The target was a pyridoxamine 5'-phosphate oxidase N-terminal domain-containing protein from Nitrososphaerota.

Target sequence: MVFLNQIDDEIVHLIAKEGNVVVVATIDALGMPNISPRYVMAVLGDKIVFADAYRNKTFTNIRRWPKVTAAVVDRVNRGGFQLKGDAEEVTDPELISECTKKLKELKFDSGPVSVWALIVKEIYSIKPSESSKLPLFSVYS

Starting antibody Fv, with heavy (HC) and light (LC) chains each numbered sequentially: VH: QITLKESGPTLVKPTQTLTLTCTVSGFPLANAAINWIRQPPGKALEWLGVILIFGLAIYNAAFMSRLTITKDNSKNQVVLTMNNMDPVDTATYYCARLSAVDDSPFMDYWGQGTLVTVSS VL: DIQMTQSPSSLSASVGDRVTITCKASQDIDLIIAWYQQKPGKAPKLLIYDVSNRFTGVPDRFSGSGYGTDFTFTISSLQPEDIATYFCQQLLRPPFTFGQGTKLEIK

Structure prediction before any mutation:
Amino acid sequence: MVFLNQIDDEIVHLIAKEGNVVVVATIDALGMPNISPRYVMAVLGDKIVFADAYRNKTFTNIRRWPKVTAAVVDRVNRGGFQLKGDAEEVTDPELISECTKKLKELKFDSGPVSVWALIVKEIYSIKPSESSKLPLFSVYS
Amino acid sequence: QITLKESGPTLVKPTQTLTLTCTVSGFPLANAAINWIRQPPGKALEWLGVILIFGLAIYNAAFMSRLTITKDNSKNQVVLTMNNMDPVDTATYYCARLSAVDDSPFMDYWGQGTLVTVSS
Amino acid sequence: DIQMTQSPSSLSASVGDRVTITCKASQDIDLIIAWYQQKPGKAPKLLIYDVSNRFTGVPDRFSGSGYGTDFTFTISSLQPEDIATYFCQQLLRPPFTFGQGTKLEIK
Repeated sequence: MVFLNQIDDEIVHLIAKEGNVVVVATIDALGMPNISPRYVMAVLGDKIVFADAYRNKTFTNIRRWPKVTAAVVDRVNRGGFQLKGDAEEVTDPELISECTKKLKELKFDSGPVSVWALIVKEIYSIKPSESSKLPLFSVYS
Repeated sequence: QITLKESGPTLVKPTQTLTLTCTVSGFPLANAAINWIRQPPGKALEWLGVILIFGLAIYNAAFMSRLTITKDNSKNQVVLTMNNMDPVDTATYYCARLSAVDDSPFMDYWGQGTLVTVSS
Repeated sequence: DIQMTQSPSSLSASVGDRVTITCKASQDIDLIIAWYQQKPGKAPKLLIYDVSNRFTGVPDRFSGSGYGTDFTFTISSLQPEDIATYFCQQLLRPPFTFGQGTKLEIK
């Protein structure tokens, strides 16, 4: 099994360039996809940190089925990335406090109901090509 | 009419592999999630796992090392495989459809159940 | 894992009685609970989902209430055909655990 040490700087820079927003895909109780945008609170090694301000569908889906994909689109170069893995709840008080501050700066009036860390296990390019079916990175190879 | 039916009944010896087939009718399996549940004689129901609409299987961690659930939508069949059977695994095994309304799931239709006996 | 504890484990009541069964979750499960009826030698049948919603064809005498960790299932007027074992189940997160059951008998 191969471990990801950290998410490539190219991806981190693209996330920042695109306003620190990723689209988070989750699955509902039966496995139907749901998508919702989230602000990236931090990128820490192999992890993408985001928060839920409310008990919404994404919150319920992750609690039931922790399979998550985050995507960032490069609108200028018609590309981007999918980062697939499992979400874990963050319990670190310092990281939660930082997420709370960032949510307030973004004009959310409540603190996070939960803070999630997506542990990235696969990375795919979403640039159109025949080879885009193959991952750029996988722990399963 | 919605129906689910488990194969069997089955007698297996300790250490052998159990294979059960759930055959469904009255709904397209491609749009359905199917659970496996067992009930030892006189005891509570025990959830084993589920295979979701697009084929992702989620298992009870207590059984994950020896349990596999697969589905073949063209045959309307869901298959349970459980390795290394032991006499404590003797139970009635059920398949049941997982449905949801407003993100609240429930198991609306169950098969009649099949007795699996593991004889030492 | 989320444990579901039912009370009582058995009870006897007369036709026409109001019967109450409780289920306690070891963790907050919001509203994500279902109730099943199982007659001897038969598969369970769904009665109630999402705390209080009756499944299709379930008589009005069956009802449910609760939130969080404490849930109640009620038969408002017991009928002879209600002899069964009743189970709760949480479906918030796997494993989707069941209560141990409540065996209901008619006096």

All structures and effects on binding described here came from a structure prediction model, and none from an experiment.

The first variant, HC I58F, was a better predicted binder than the starting design. In CDR-H2, HC Ile58 had touched only target Trp65, whereas phenylalanine also reached target Ile27 and Lys67. The broad ring probably covered more nonpolar surface, to which the hydrocarbon stem of a lysine can contribute. This variant became the incumbent, the design on which further changes were made.

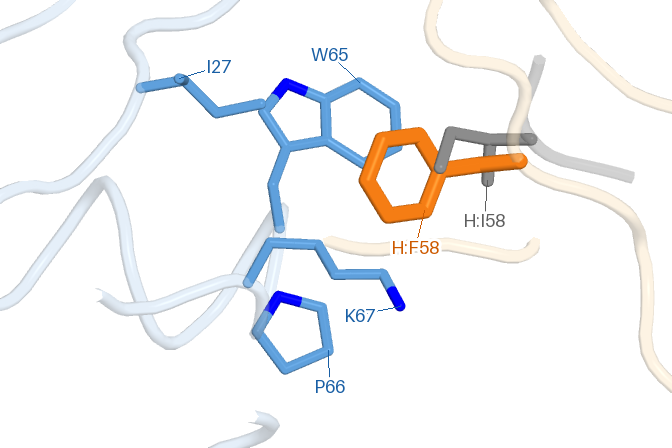
HC I58F is shown with the old side chain in gray, the new one in orange, and target Ile27, Trp65, Pro66 and Lys67 in blue. Here and below, any dashes link polar atoms that lie close in one sampled model; the text follows the consensus of the predictions, so the two can differ.

Combining HC L52W, HC I53W and LC L92W produced a large predicted loss. HC Leu52 had rested against target Leu30, Gly31 and Trp65, while HC Ile53 had covered target Leu30 to Met32 and shared a backbone hydrogen bond with Leu30. LC Leu92 had engaged target Arg63 and Arg64. The variant could not be placed reliably on the target, so crowding by the tryptophans was only a plausible explanation.

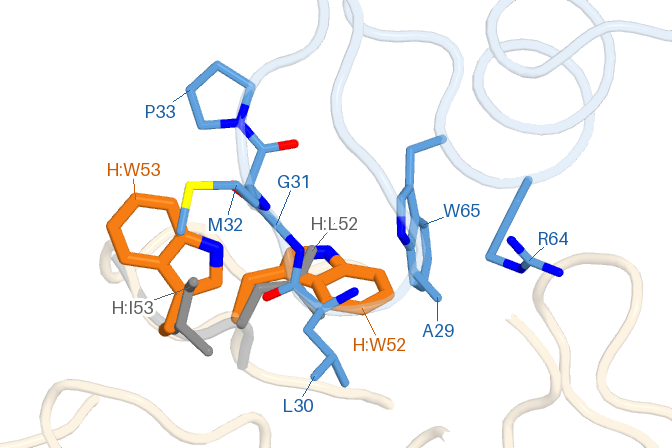
HC L52W and I53W are laid onto the earlier design's pose, near target Leu30, Gly31, Met32 and Trp65.

Predicted affinity fell steeply with HC L52I, I53P and L56I. These changes affected the same CDR-H2 pair, along with HC Leu56, which had leaned on target Lys67. Again no dependable binding geometry emerged. Proline restricts the backbone and lacks an amide hydrogen, so it may have disturbed the pairing with target Leu30, although its effect was not isolated.

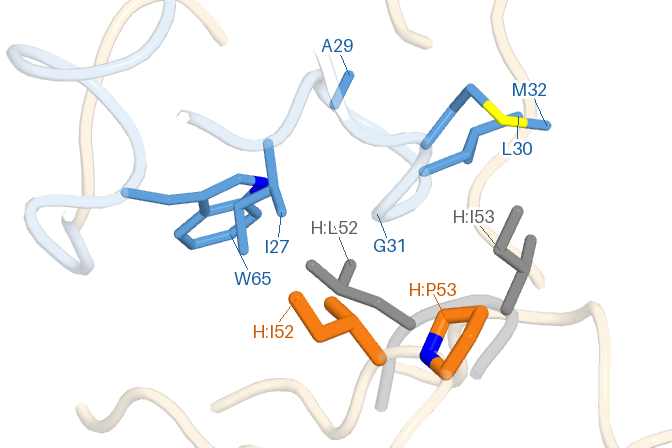
HC L52I and I53P appear beside target Leu30, Gly31, Met32 and Trp65.

HC L52N with L56Y made a poorer predicted binder. Asparagine kept the contact with target Gly31 but gave up Leu30 and Trp65, as might be expected of a polar group replacing leucine between hydrophobic partners. The tyrosine found no lasting partner in place of target Lys67. Nearby, HC Phe58 also lost that lysine, and HC Phe54 shifted from target Met32 to Gly31.

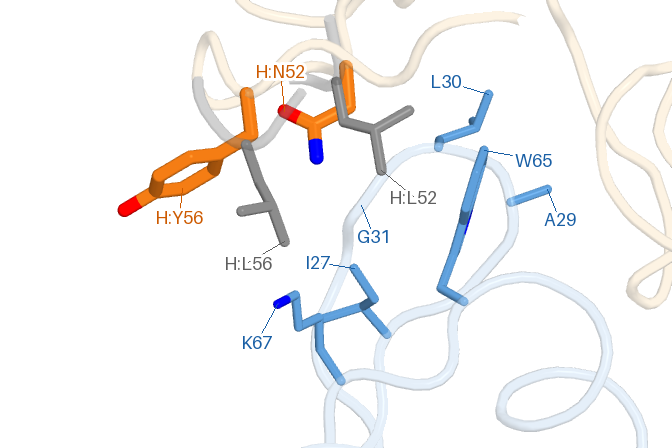
HC L52N and L56Y are drawn with target Leu30, Gly31, Trp65 and Lys67.

Together, HC A30E, F58I and A100E were predicted to be damaging. In CDR-H3, HC Glu100 kept alanine's contact with target Leu30 and formed a salt bridge with Lys57, but it also lay near target Asp28, where repulsion may have offset the benefit. Returning HC position 58 to isoleucine surrendered target Ile27 and Lys67, reversing the earlier gain. HC position 30 made no consistent contact in either form.

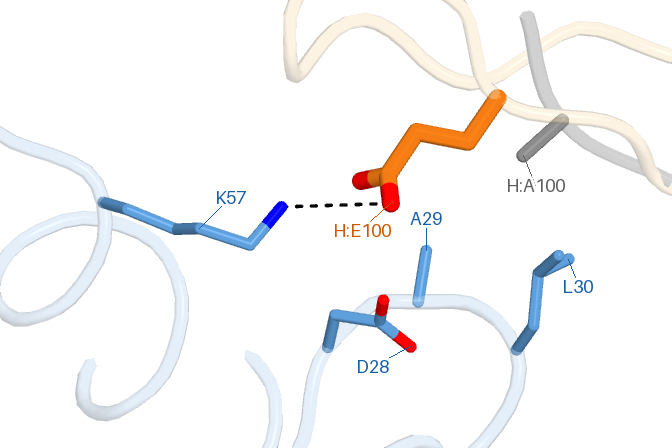
HC A100E is shown with target Asp28, Ala29, Leu30 and Lys57.

The variant carrying HC F54K and A100Y was a much poorer predicted binder. HC Tyr100 hydrogen-bonded to target Asp28 and lay against Ala29 as well as Leu30. HC Lys54, however, merely grazed target Gly31, where phenylalanine had rested on Met32. Aromatic rings pair well with methionine, and losing that pairing may have mattered, though the bulky tyrosine could have carried its own cost.

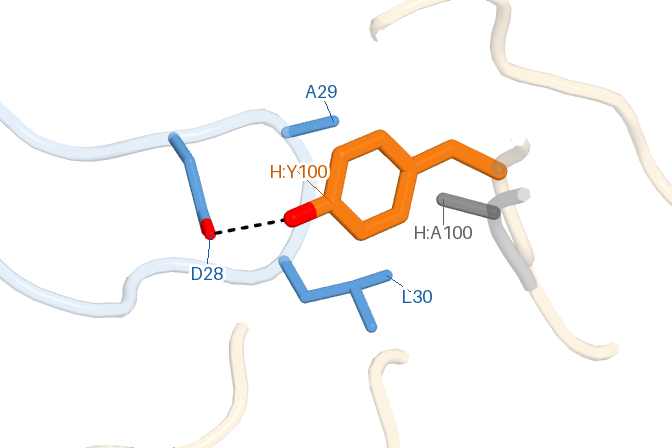
HC A100Y appears with target Asp28, Ala29 and Leu30.

A large predicted loss followed HC I53L, F58I and L98I. HC Leu53 preserved both the backbone hydrogen bond and the packing with target Leu30 but no longer met Gly31 or Met32, suggesting that the branching of the side chain mattered. HC Ile58 again reached only target Trp65, while HC Ile98 touched target Leu30 as leucine had. Although all the replacements were hydrophobic, CDR-H2 covered less of the target.

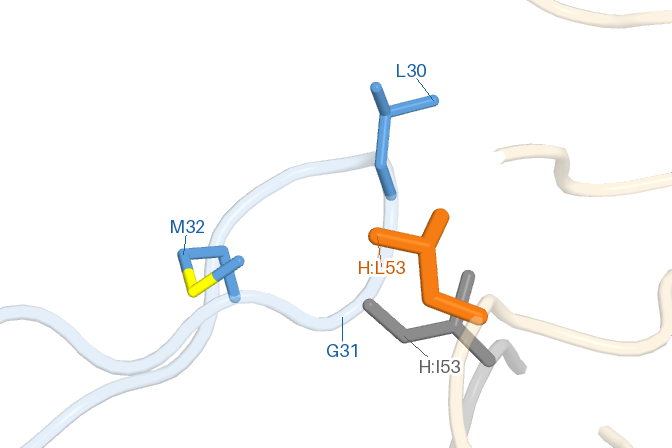
HC I53L is drawn beside target Leu30, Gly31 and Met32.

In CDR-L3, LC L92K, P94L and F96W lowered predicted affinity. The lysine brought positive charge close to target Arg55 and Arg63, probably an unfavorable arrangement. LC Leu94 and Trp96 retained target Trp65 but lost Arg64, which also parted from HC Pro105 and the backbone of LC Leu91. A new salt bridge from HC Asp103 to that arginine apparently did not compensate, and the incumbent still carried HC I58F alone.

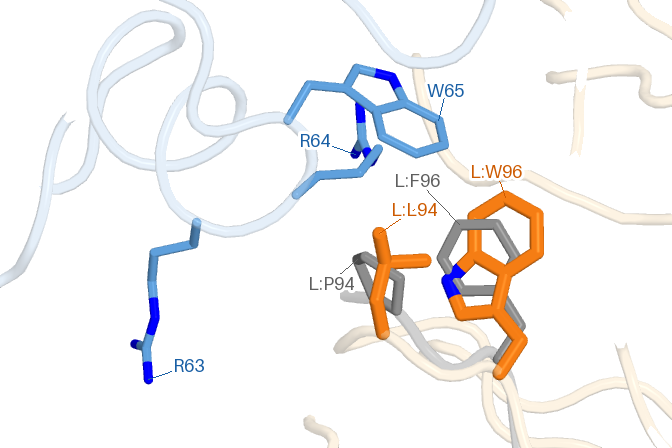
LC P94L and F96W are shown with target Arg63, Arg64 and Trp65.

Pairing LC I29V with L92A gave a predicted gain. LC Leu92 had lain against target Arg63 and hydrogen-bonded through its backbone to Arg64, whereas alanine only brushed them. LC position 29 had no regular partner before or after, but its CDR-L1 neighbors acquired salt bridges, LC Asp28 with target Arg63 and LC Asp30 with target Arg55. The smaller side chains may have let these acids approach the basic patch. Both changes were carried forward.

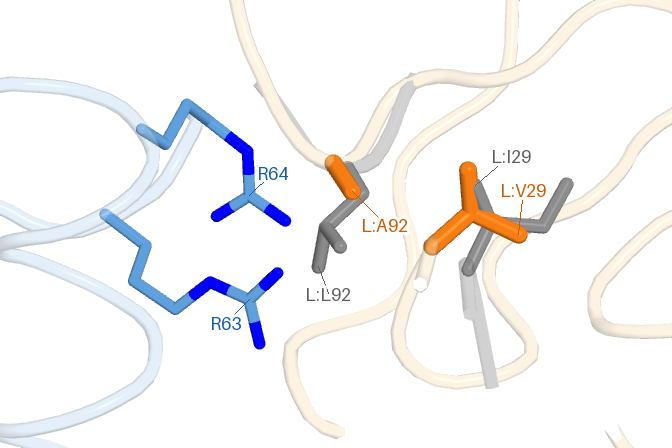
LC L92A and I29V appear with target Arg63 and Arg64.

HC P105A, HC F106Y and LC N53T were predicted to be tolerated, with no clear difference from the incumbent, which was retained. HC Ala105 only skimmed target Ala29 and Arg64, against which proline had packed, and the other two positions stayed out of regular contact. Packing of HC Ala100 against target Leu30 and a backbone hydrogen bond between LC Ala92 and target Arg64 appeared, perhaps balancing the loss.

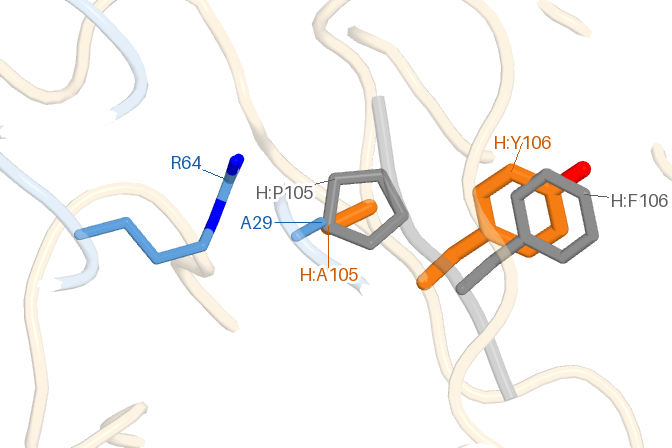
HC P105A and F106Y are drawn with target Ala29 and Arg64.

With HC F58W and LC R93Y, predicted affinity fell sharply. Tryptophan kept target Trp65 but exchanged Ile27 and Lys67 for Arg64. HC Val50 and Leu52 both lost target Trp65, and HC Ile53 lost target Gly31, suggesting that the larger ring unsettled CDR-H2. LC Tyr93 removed a like-charge pairing with target Arg63 and touched both Arg63 and Arg64, but any benefit was outweighed.

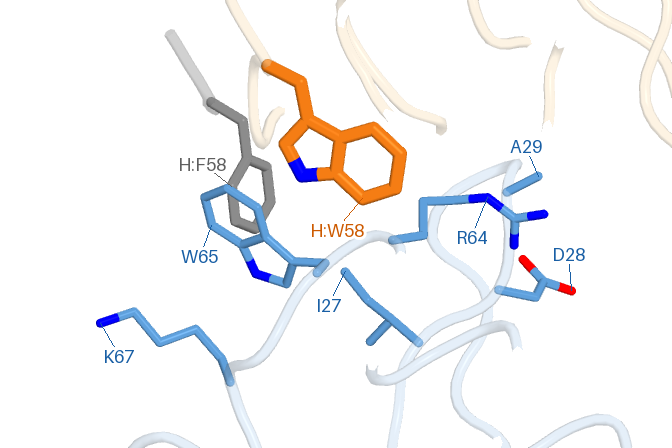
HC F58W is shown among target Ile27, Arg64, Trp65 and Lys67.

The combination of HC D102G, LC L31K and LC P94G was predicted to be advantageous. LC Pro94 had rested against target Arg64 and Trp65; glycine instead made a main-chain hydrogen bond with the Arg64 backbone, plausibly helped by its flexibility and free amide hydrogen. HC Trp47, a framework residue, reached target Trp65, HC Ala100 met target Leu30, and HC Asp103 met target Thr60, although LC Asp28 lost its salt bridge to target Arg63. The other two changed positions had no persistent contacts but could have acted indirectly. All three changes entered the incumbent.

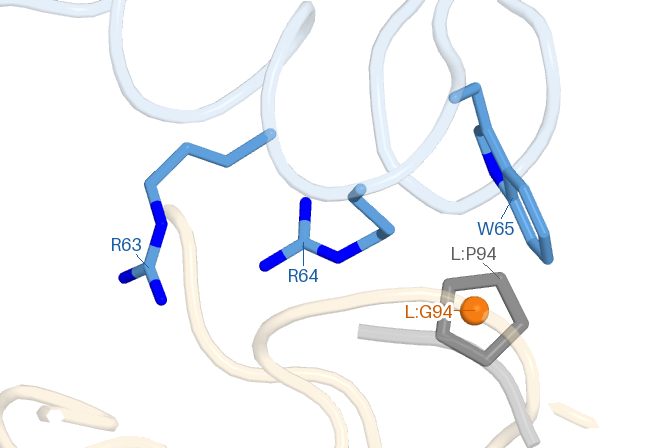
LC P94G appears beside target Arg63, Arg64 and Trp65.

HC V50I left predicted affinity essentially unchanged. Both side chains contacted target Trp65, so the extra carbon seemed to fit without adding much. HC Leu98 gained target Ala29 while HC Ala100 lost target Leu30. The incumbent kept its valine.

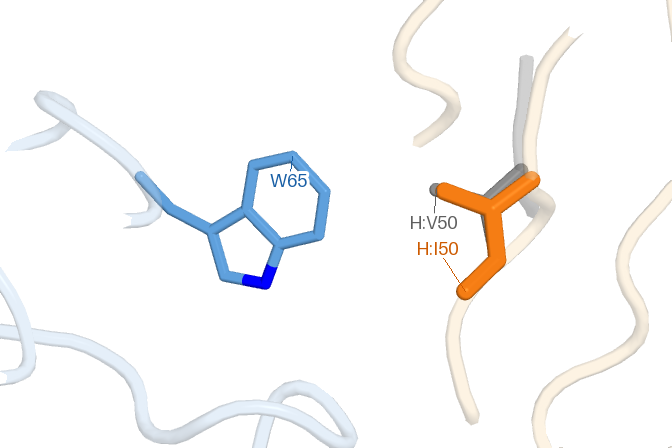
HC V50I is drawn with target Trp65.

HC F58V, LC I32E and LC A92L yielded a far poorer predicted binder. Valine reached target Trp65 but neither Ile27 nor Lys67. LC Glu32 formed a salt bridge with target Arg64, which isoleucine had scarcely touched. The restored LC Leu92 lay against target Arg63, but the backbone hydrogen bonds from LC positions 92 and 94 to target Arg64 disappeared. The new charge pair apparently could not replace the lost packing and backbone bonds.

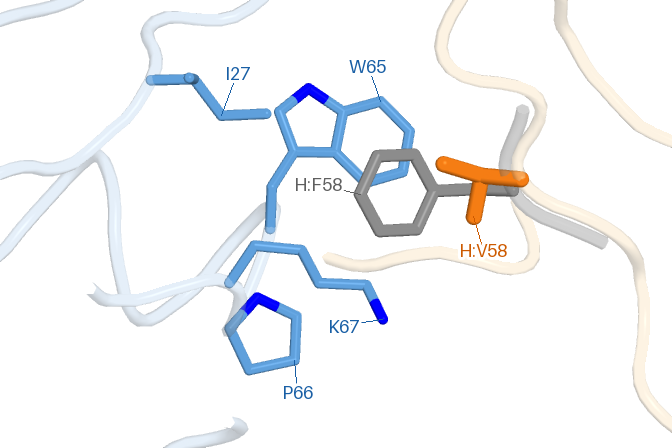
HC F58V is shown with target Ile27, Trp65, Pro66 and Lys67.

The best design overall carried HC I58F and D102G with LC I29V, L31K, L92A and P94G. It was a far better predicted binder than the starting antibody, and its interface was modelled with confidence.

Final sequence: VH: QITLKESGPTLVKPTQTLTLTCTVSGFPLANAAINWIRQPPGKALEWLGVILIFGLAFYNAAFMSRLTITKDNSKNQVVLTMNNMDPVDTATYYCARLSAVGDSPFMDYWGQGTLVTVSS VL: DIQMTQSPSSLSASVGDRVTITCKASQDVDKIIAWYQQKPGKAPKLLIYDVSNRFTGVPDRFSGSGYGTDFTFTISSLQPEDIATYFCQQLARGPFTFGQGTKLEIK

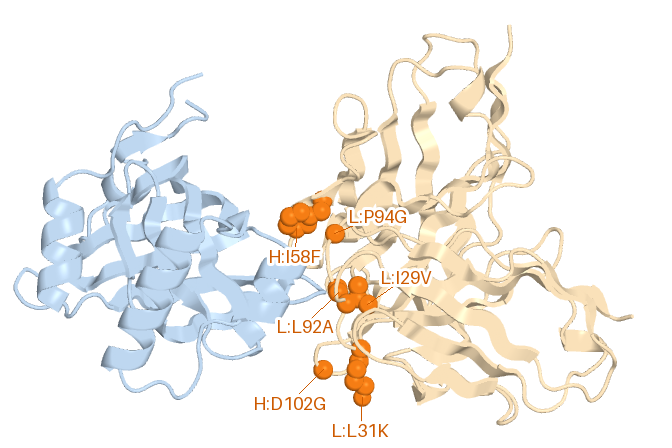
The whole final complex is shown with the target in pale blue, the binder in pale orange, and side chains that differ from the start as orange spheres.

The predictions favored a closely fitted hydrophobic surface over target Leu30, Gly31, Met32 and Trp65. The clearest preference was phenylalanine at HC position 58, the only gain traced to a single change; isoleucine, valine and tryptophan all missed target Ile27 and Lys67. HC Leu52, Ile53 and Phe54 appeared worth preserving, although they were replaced only in combinations, and HC position 50 accepted valine or isoleucine. HC Trp47, Leu98 and Ala100 and LC Phe96 completed this surface.

Along the target's basic patch, the predictions favored designs with small residues at LC positions 92 and 94, hydrogen bonds from the CDR-L3 backbone to target Arg64, and well-placed acids: LC Asp28 and Asp30 opposite target Arg55, and HC Asp103 opposite target Lys57. Features to avoid, judging from combined changes, were bulky, polar or backbone-restricting replacements at HC positions 52 to 54, lysine at LC position 92, and new salt bridges gained while established packing or backbone hydrogen bonds were lost.